# Designing a binder around a tryptophan and its aromatic neighbors

A tryptophan sits on a helix of this target, with a phenylalanine and a tyrosine one and two turns further along. Such a patch offers a binder broad, greasy surface, but the site around it also has positive charges, small residues and flexible loops. Which side chains suit each part?

The target is a DUF3987 domain-containing protein from Rhodobacterales, and the sequence here may be only one of its domains. The binder is a 91-residue miniprotein. Structures and binding effects alike are a computer model's reasonable guesses, not measurements.

Target sequence: MNPTIVPMTEEARARFKLLSAELTGELRAASGTAFTAILARIGENALKLALIVAVGRDSTNPAIDLSAADWAIDFVRHYARQTMEAVERHVADTETEAHLKRLKEIIRAAGAKGIAKSEITRASQWLKSRDRDEILLTLIESGDVTTGMRGSSTKQAMVYRLAKWHSPWRDASGRKISQKEP

Starting binder sequence: MSLADLLDALDEVVRIEFEPIEPFDPNDPDSHALVNVTLIDADGDELPLFVEIANDDEDRFDPDPLPGYEQVGESLDTPNGRTLTIYAKED

A model of the two together, with the target as the first chain:
């Protein structure tokens, strides 16, 4: 059985080599902390994700080019950063962190369509209104949660969503940016 | 399954196999591509995925390619302005 070899361009190899060097320094700086395990898996996960993307883009002649490498590295670093920020908050008051985690899971369960404030309220009756508002603000300020509008032009509602990685090919409003040939 | 769950699954993967199901047709504005991608760990255990590429995220292909598959997180933008969606088999 002959596995298909997915080639990597020289530019992509250089980008992953740069990532490895960056991670070596970050691992040294994070030595003895809970972040070490998170940082240690960034490199392999970025490479594996870049492979999946390369195959998805062109399953006939897949190749990891610089754009796939950059995309995968940015994606994995985004989620690693979110995980490390969650760990930092876990060092805080465990009761507050438990409430924050439960509320975040309610928002995560709603997925991409998001969840309105009234729906959050109904799902989180174990929280006082003031505490709920403070946690929601904290999640927004930390970048874990974003807000947006959902509905038609005649009826719109503000919804909460887990923050997602923003593609370098879209602006902050979510509109596609014109592609340039590499 | 979340994208974080996918990243955790990737930690154990030693081999990735793929098989194109439907190639992309650049002349069809509604074209999509489907690829079987199988993640394989050191014990030979498999996690089958379907990967979909579509021209526009507002016209995202809504397949139910096999019972028991679930979308992994949200659809992802690619460098070509297309949208990539990953589906994984439920346990």
């Amino acid at each position: 059985m002959n596995p298909t070899i997915v080639p990597m361009t020289e530019e992509a190899r250089a980008r992953f080599k740069l990532l490895s060097a960056e991670l070596t320094g970050e691992l040294r700086a994070a030595s003895g902390t809970a972040f070490t395990a998170i940082l240690a898996r960034i490199g392999e996960n970025a490479l594996k994700l870049a492979l999946i993307v390369a195959v998805g883009r062109d399953s006939t002649n897949p190749a990891i080019d610089l754009s796939a490498a950059d995309w995968a590295i940015d994606f994995v670093r985004h989620y690693a950063r979110q995980t490390m920020e969650a760990v930092e908050r876990h060092v805080a008051d465990t009761e507050t962190e438990a409430h924050l985690k439960r509320l975040k899971e309610i928002i995560r369960a709603a997925g991409a369509k998001g969840i309105a404030k009234s729906e959050i309220t109904r799902a989180s009756q174990w929280l006082k209104s003031r505490d709920r508002d403070e946690i929601l603000l904290t999640l927004i300020e930390s970048g874990d949660v974003t807000t947006g509008m959902r509905g038609s032009s005649t009826k719109q509602a503000m919804v909460y969503r887990l923050a997602k990685w923003h593609s370098p090919w879209r602006d902050a409003s979510g509109r596609k940016i014109s592609q340039k040939e590499p | 399954m979340s994208l974080a769950d996918l990243l955790d699954a990737l930690d154990e993967v030693v081999r990735i196999e793929f098989e194109p199901i439907e190639p992309f047709d650049p002349n069809d504005p509604d074209s999509h591509a489907l690829v079987n991608v199988t993640l394989i760990d050191a014990d030979g255990d498999e996690l089958p995925l379907f990967v979909e590429i579509a021209n526009d995220d507002e016209d995202r292909f809504d397949p139910d390619p096999l019972p028991g598959y679930e979308q992994v997180g949200e659809s992802l933008d690619t460098p070509n302005g297309r949208t990539l969606t990953i589906y994984a088999k439920e346990d």

The tryptophan is target W71, and its neighbors are F75 and Y79. In the starting model, binder L76 packs against W71 and F75, while L3 covers F75 and Y79. Binder D8 and D11 form salt bridges with target R41, and F18 lies against target V55 and S59. Each step below mutates the reference, meaning the best design so far.

## Step 1: L10N/L76R

Problem: L10, on the binder's first helix, packs on target K48 and makes a backbone hydrogen bond to it. L76, on strand 5, rests on target W71 and F75. Can asparagine and arginine take over from these two leucines?

Solution: The pair is predicted to impair binding, so the starting design remains the reference. The model cannot place either new side chain with confidence, which leaves no contacts to compare. Arginine's charge may be a poor match for the two aromatic rings, but the mutations came together and neither can be blamed alone.

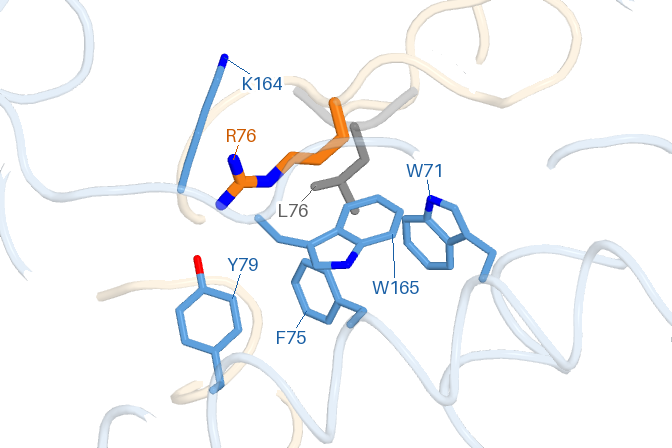
L76R laid onto the earlier design's pose, near target W71, F75 and Y79, with the old side chain in gray, the new one in orange and target residues in blue. Dashes in these pictures mark polar contacts in a single prediction; the description keeps to bonds found in a majority of the models.

## Step 2: D91N

Problem: D91 is the binder's last residue, in a loop with no steady contact to the target. Does removing its negative charge matter?

Solution: Binding is predicted to stay about the same, and the reference does not change. N91 touches nothing either. The pose shifts a little: binder P79 gains target W71, while L3 loses Y79 and F18 loses S59. A residue this detached would be expected to have little effect.

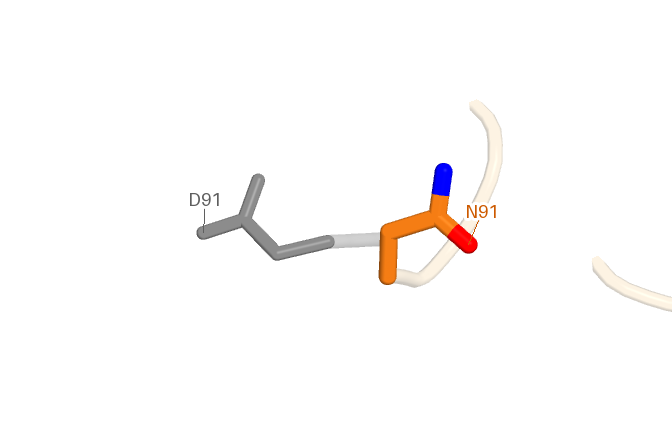
D91N at the end of the binder, with no target residue close enough to be drawn.

## Step 3: D11N/F18W/E46R

Problem: D11, on the first helix, packs on target R41, forms a salt bridge with it and hydrogen-bonds to N45. F18, on strand 1, packs on target V55 and S59. E46, on strand 3, touches nothing steadily. What happens when they become asparagine, tryptophan and arginine?

Solution: Together they are predicted to improve binding, and the triple mutant becomes the reference. N11 gives up the salt bridge but keeps its packing on R41 and its bond to N45. W18 now reaches target T4, V6, V55, S59 and P62, and its side chain hydrogen-bonds to the backbone of S59. R46 still has no steady contact. Tryptophan's larger surface probably helps, though this step cannot separate the three.

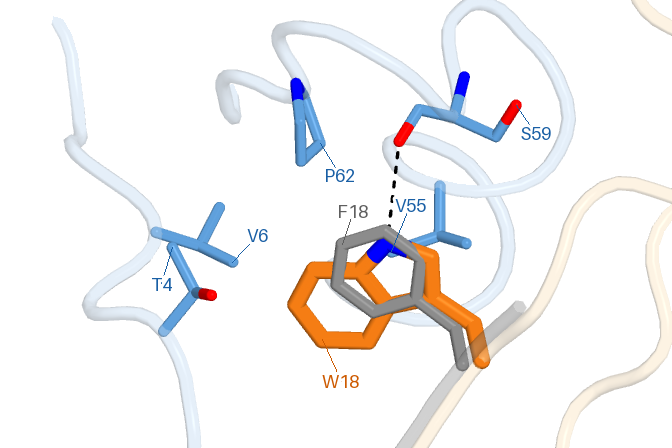
F18W beside target T4, V6, V55, S59 and P62.

## Step 4: V51F/I53Y

Problem: V51 and I53 sit on strand 3 of the binder. V51 packs on target G56, and I53 on G56 and R57. Would aromatic side chains do more here?

Solution: This double mutation is predicted to impair binding, and the reference stands. F51 moves to target I52 and Y53 to target V53, so both leave G56. The pose shifts, with binder L7 gaining F75 and L84 losing V53. Both newcomers are bulkier than the residues they replace, so crowding beside the small glycine is a plausible cause.

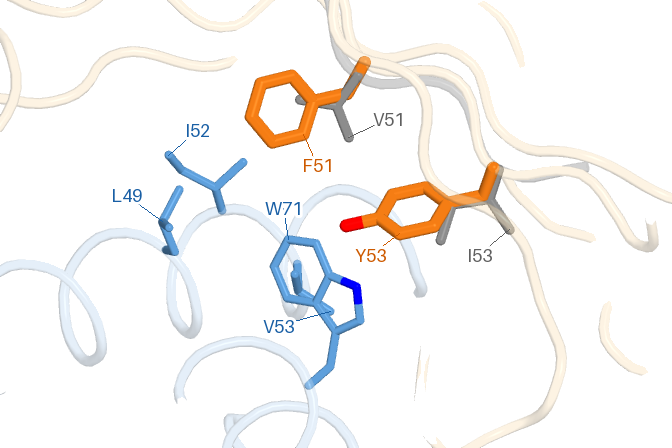
V51F and I53Y, with the old binder laid onto the new pose, near target L49, I52, V53 and W71.

## Step 5: L3W/A4Q

Problem: L3 and A4 lie near the start of the first helix. In the current reference, L3 packs on target F75 and A4 on Y79. Can tryptophan and glutamine use this aromatic stretch better?

Solution: Yes, according to the model: the pair is predicted to improve binding and is carried forward. W3 covers both F75 and Y79, while Q4 makes only light contact with Y79 and T83. Elsewhere, binder V35 gains target V55, V51 loses G56, and L84 trades V53 for W71. Tryptophan's wide aromatic surface probably suits its two ring-bearing neighbors, but Q4 may contribute too.

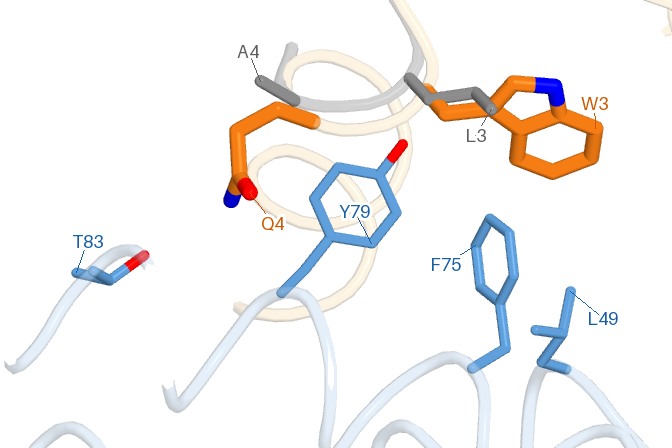
L3W and A4Q, with the old binder laid onto the new pose, near target L49, F75, Y79 and T83.

## Step 6: Q4M/P20Q/L76W

Problem: Q4 lightly touches target Y79 and T83. P20, on strand 1, packs on S59, and L76 still rests on W71 and F75. Do methionine, glutamine and tryptophan improve on them?

Solution: The trio is predicted to impair binding, so the reference is kept. Yet M4 packs on Y79, Q20 hydrogen-bonds to S59, and W76 still covers W71 and F75. The losses are elsewhere: binder V35 comes off target V55, and T78 comes off W71. Tryptophan's extra bulk at 76 could be disruptive, but nothing here isolates it.

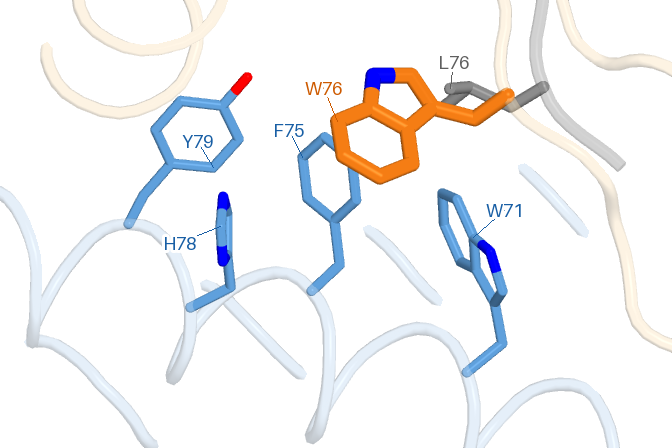
L76W near target W71, F75, H78 and Y79.

## Step 7: W18L

Problem: In the reference, W18 packs on target N2, V6, V55 and P62. Its side chain hydrogen-bonds to the backbone of S59, and its own backbone bonds to N2. How much of this can a leucine replace?

Solution: Very little, it seems. The mutation is predicted to impair binding strongly, and W18 stays in the reference. L18 keeps only V55. The pose shifts, and binder I16, E17 and V35 lose target L51, M1 and V55 respectively. Leucine is smaller, and its side chain cannot hydrogen-bond, which probably accounts for much of the drop.

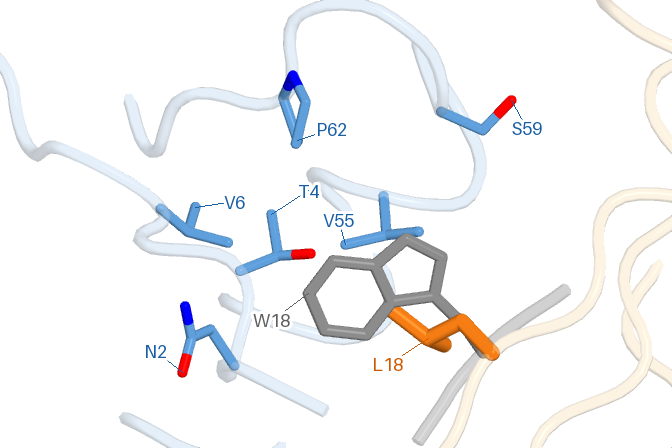
W18L near target N2, T4, V6, V55, S59 and P62.

## Step 8: I86L

Problem: I86, on strand 6, only grazes target I52. Does swapping it for leucine, equally greasy and equal in size, make any difference?

Solution: The swap is predicted to impair binding, and the reference is unchanged. L86 loses the light touch on I52. Binder L7, L10 and I16 gain target V76, N45 and I52, while E17, W18 and V35 lose M1, V6 and V55. With gains and losses this mixed, the contacts give no clear reason.

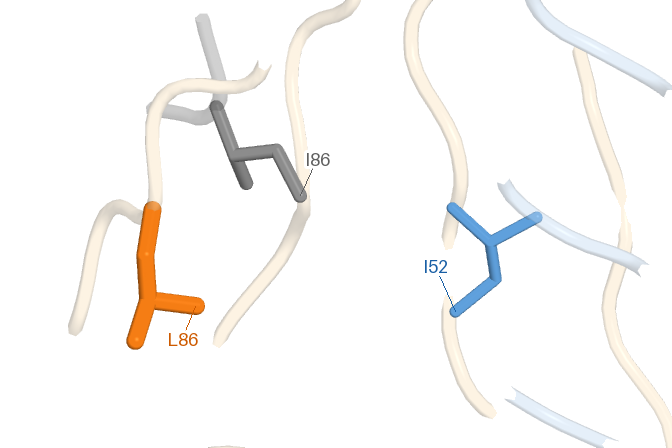
I86L near target I52.

## Step 9: D45N

Problem: D45, on strand 3, has no steady contact with the target. Is its negative charge worth keeping?

Solution: Asparagine is predicted to improve binding here, so D45N joins the reference. N45 makes no steady contact either, and the only recorded change is that binder E17 loses target M1. The contacts do not explain the gain.

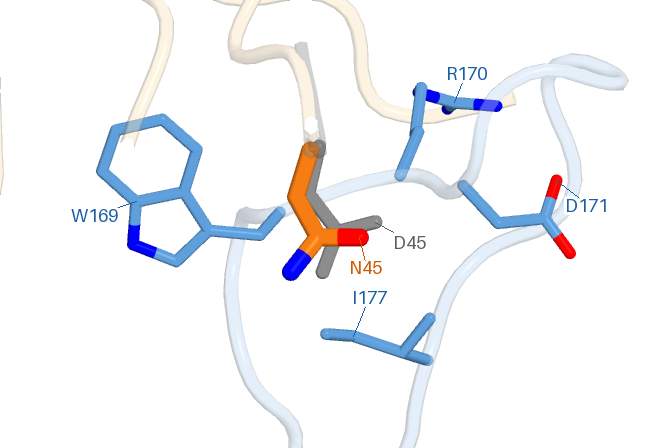
D45N, with the old binder laid onto the new pose, near target W169, R170, D171 and I177.

## Step 10: W18L/N45D/R46E

Problem: W18 packs on target V6, V55 and P62 and hydrogen-bonds through its side chain to the backbone of S59. N45 and R46 touch nothing steadily. What if 18 becomes leucine while 45 and 46 return to their original acidic residues?

Solution: Binding is predicted to be strongly impaired, and the reference holds. L18 again keeps only V55, and D45 and E46 remain without contacts. Binder V51 gains target I52, while V35 loses S59. The lost tryptophan surface is a likely factor, in line with the single W18L mutation, though the two restored charges may add to the harm.

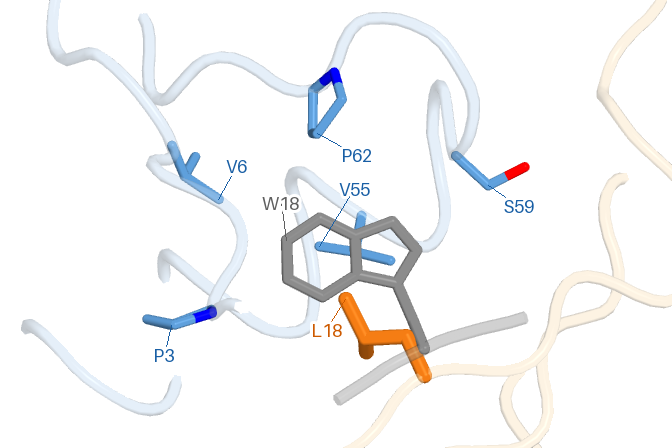
W18L near target P3, V6, V55, S59 and P62.

## Step 11: L76Q

Problem: L76 packs on target W71 and F75. Can a side chain of similar length, but polar and uncharged, hold the same place?

Solution: It can, and the mutation is predicted to improve binding, making L76Q part of the reference. Q76 keeps both W71 and F75. Binder V51 gains target I52, while R82 comes near R57, a pairing of like charges that would not be expected to help. Since the contacts at 76 are the same, they do not explain the gain; polarity without charge may simply suit this spot.

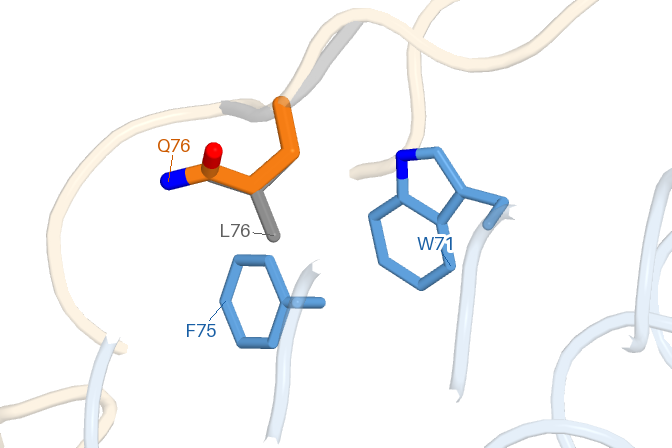
L76Q beside target W71 and F75.

## Step 12: A33N/N36R/D77P

Problem: A33 and N36 are on strand 2, where A33 grazes target G56 and N36 touches nothing steadily. D77, on strand 5, makes a backbone hydrogen bond to W71. Can asparagine, arginine and proline replace them?

Solution: The combination is predicted to impair binding and is not carried forward. N33 only grazes R57, R36 finds no partner, and P77 keeps the backbone bond to W71. The pose shifts: L10 gains N45, and I16 swaps K48 for I52 and V55. Meanwhile W18 loses V6 and P20 loses S59. Those last two losses may matter, but no single mutation can be held responsible.

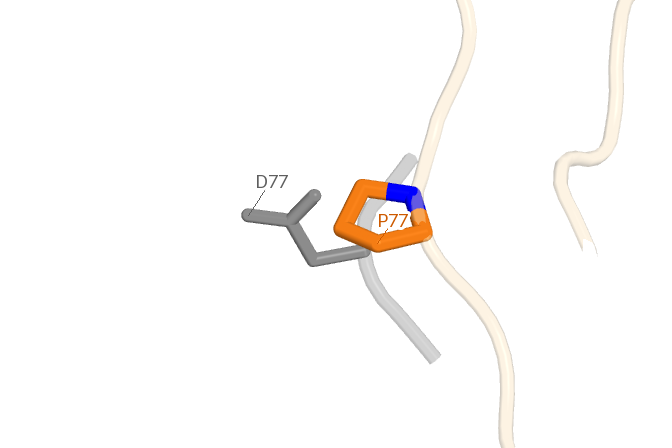
D77P on the binder's strand 5, with no target residue close enough to be drawn.

## Step 13: L6F/E12D/A33N

Problem: L6 and E12, both on the first helix, have no steady target contact, and A33 grazes G56. Do phenylalanine, aspartate and asparagine add anything useful?

Solution: Binding is predicted to be roughly unchanged, so the reference stays. F6 does pack on target I52, and N33 packs on G56 and hydrogen-bonds to the backbone of G56 and R57. D12 remains without contact, and W18 gains T4. Why these extra contacts bring no predicted benefit is not clear from the model.

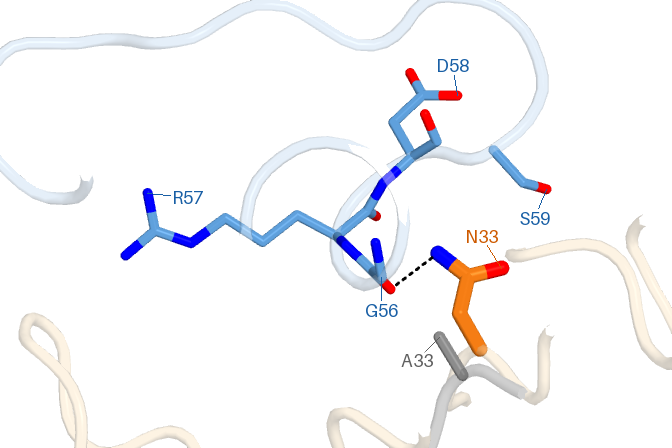
A33N near target G56, R57, D58 and S59.

## Step 14: W3P/N11D/I53P

Problem: W3 covers target F75 and Y79, N11 packs on R41, and I53 packs on G56 and R57. What do two prolines and a restored aspartate do?

Solution: The set is predicted to impair binding strongly, leaving the reference as it was. P3 still touches F75 and Y79, and D11 regains the salt bridge with R41 and the bond to N45. P53, however, only grazes G56. The pose shifts, with W18 trading V6 for T4, V35 trading V55 for G56, L7 gaining V76 and I16 losing K48. Proline offers less surface than tryptophan or isoleucine, a likely part of the problem, though the three effects cannot be separated.

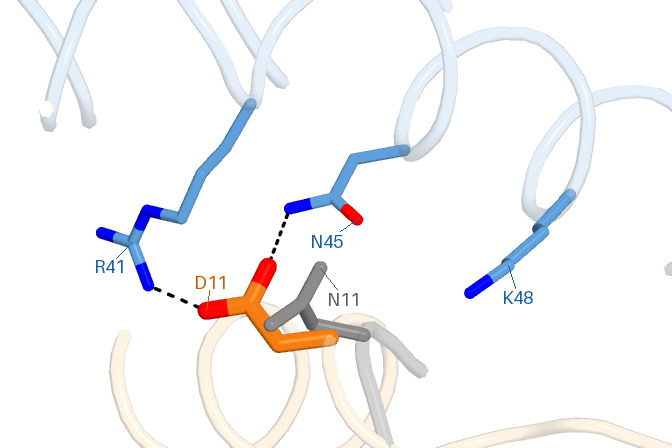
N11D, with the old binder laid onto the new pose, near target R41, N45 and K48.

## Step 15: A9V

Problem: A9, on the first helix, has no steady target contact. Does a slightly larger greasy side chain help?

Solution: Binding is predicted to stay about level, and the reference is retained. V9 reaches nothing on the target, and the one recorded change is W18 gaining T4. A small change away from the contacts would be expected to do little.

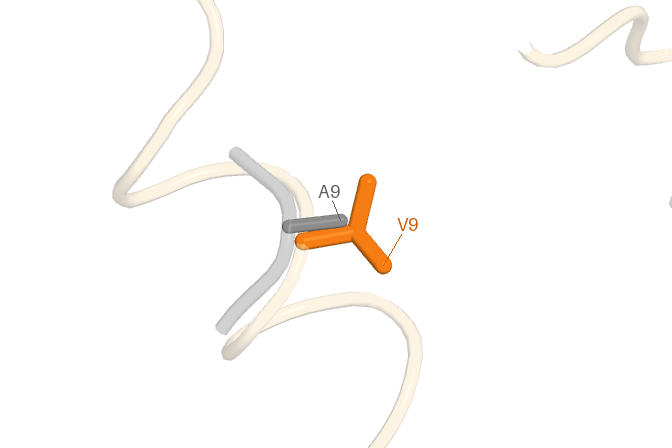
A9V on the binder's first helix, with no target residue close enough to be drawn.

## The final design

The best design is the reference after L76Q. It carries L3W/A4Q/D11N/F18W/D45N/E46R/L76Q and is predicted to bind far better than the starting design.

Final binder sequence: MSWQDLLDALNEVVRIEWEPIEPFDPNDPDSHALVNVTLIDADGNRLPLFVEIANDDEDRFDPDPLPGYEQVGESQDTPNGRTLTIYAKED

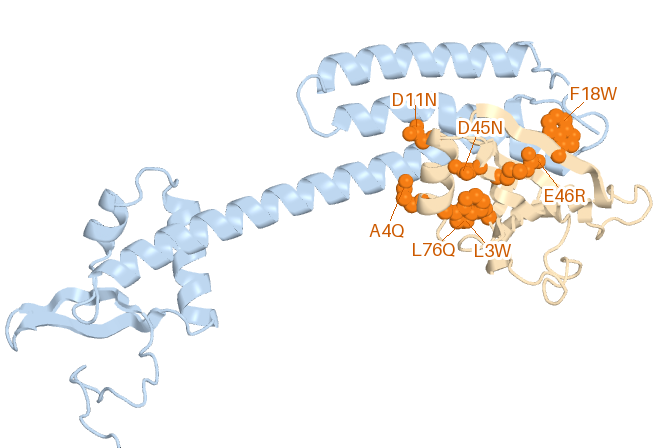
The whole final complex, with the target in pale blue, the binder in pale orange and the side chains that differ from the start as orange spheres.

## What this target wants from a binder

The clearest lesson is at binder position 18. The predictions favor a tryptophan there, packed among target V6, V55, S59 and P62 and hydrogen-bonded to the backbone of S59. Leucine is predicted to be much worse, both alone and in company.

Along target W71, F75 and Y79, the needs differ by position. Tryptophan is favored at 3, though it arrived with A4Q. At 76, glutamine is favored over leucine; arginine and tryptophan both appeared in weaker combinations, so charge and extra bulk are best treated with caution there.

Near target G56 and R57, the evidence favors keeping the mid-sized, greasy I53. Tyrosine and proline both came in losing sets, so neither is ruled out alone.

On the first helix, D8 forms a salt bridge with target R41, and L10 packs on K48; D8 was never varied, and L10 only alongside L76R. N11 belongs to the best design, but whether it beats aspartate remains open, because each swap there came with others.

Finally, contacts are an imperfect guide. D45N is predicted to help without touching the target, while A33N and L6F add contacts in a set with no predicted gain. The predictions favor protecting the tryptophan at 18 first, matching size and polarity at each remaining position, and testing mutations singly when the cause matters.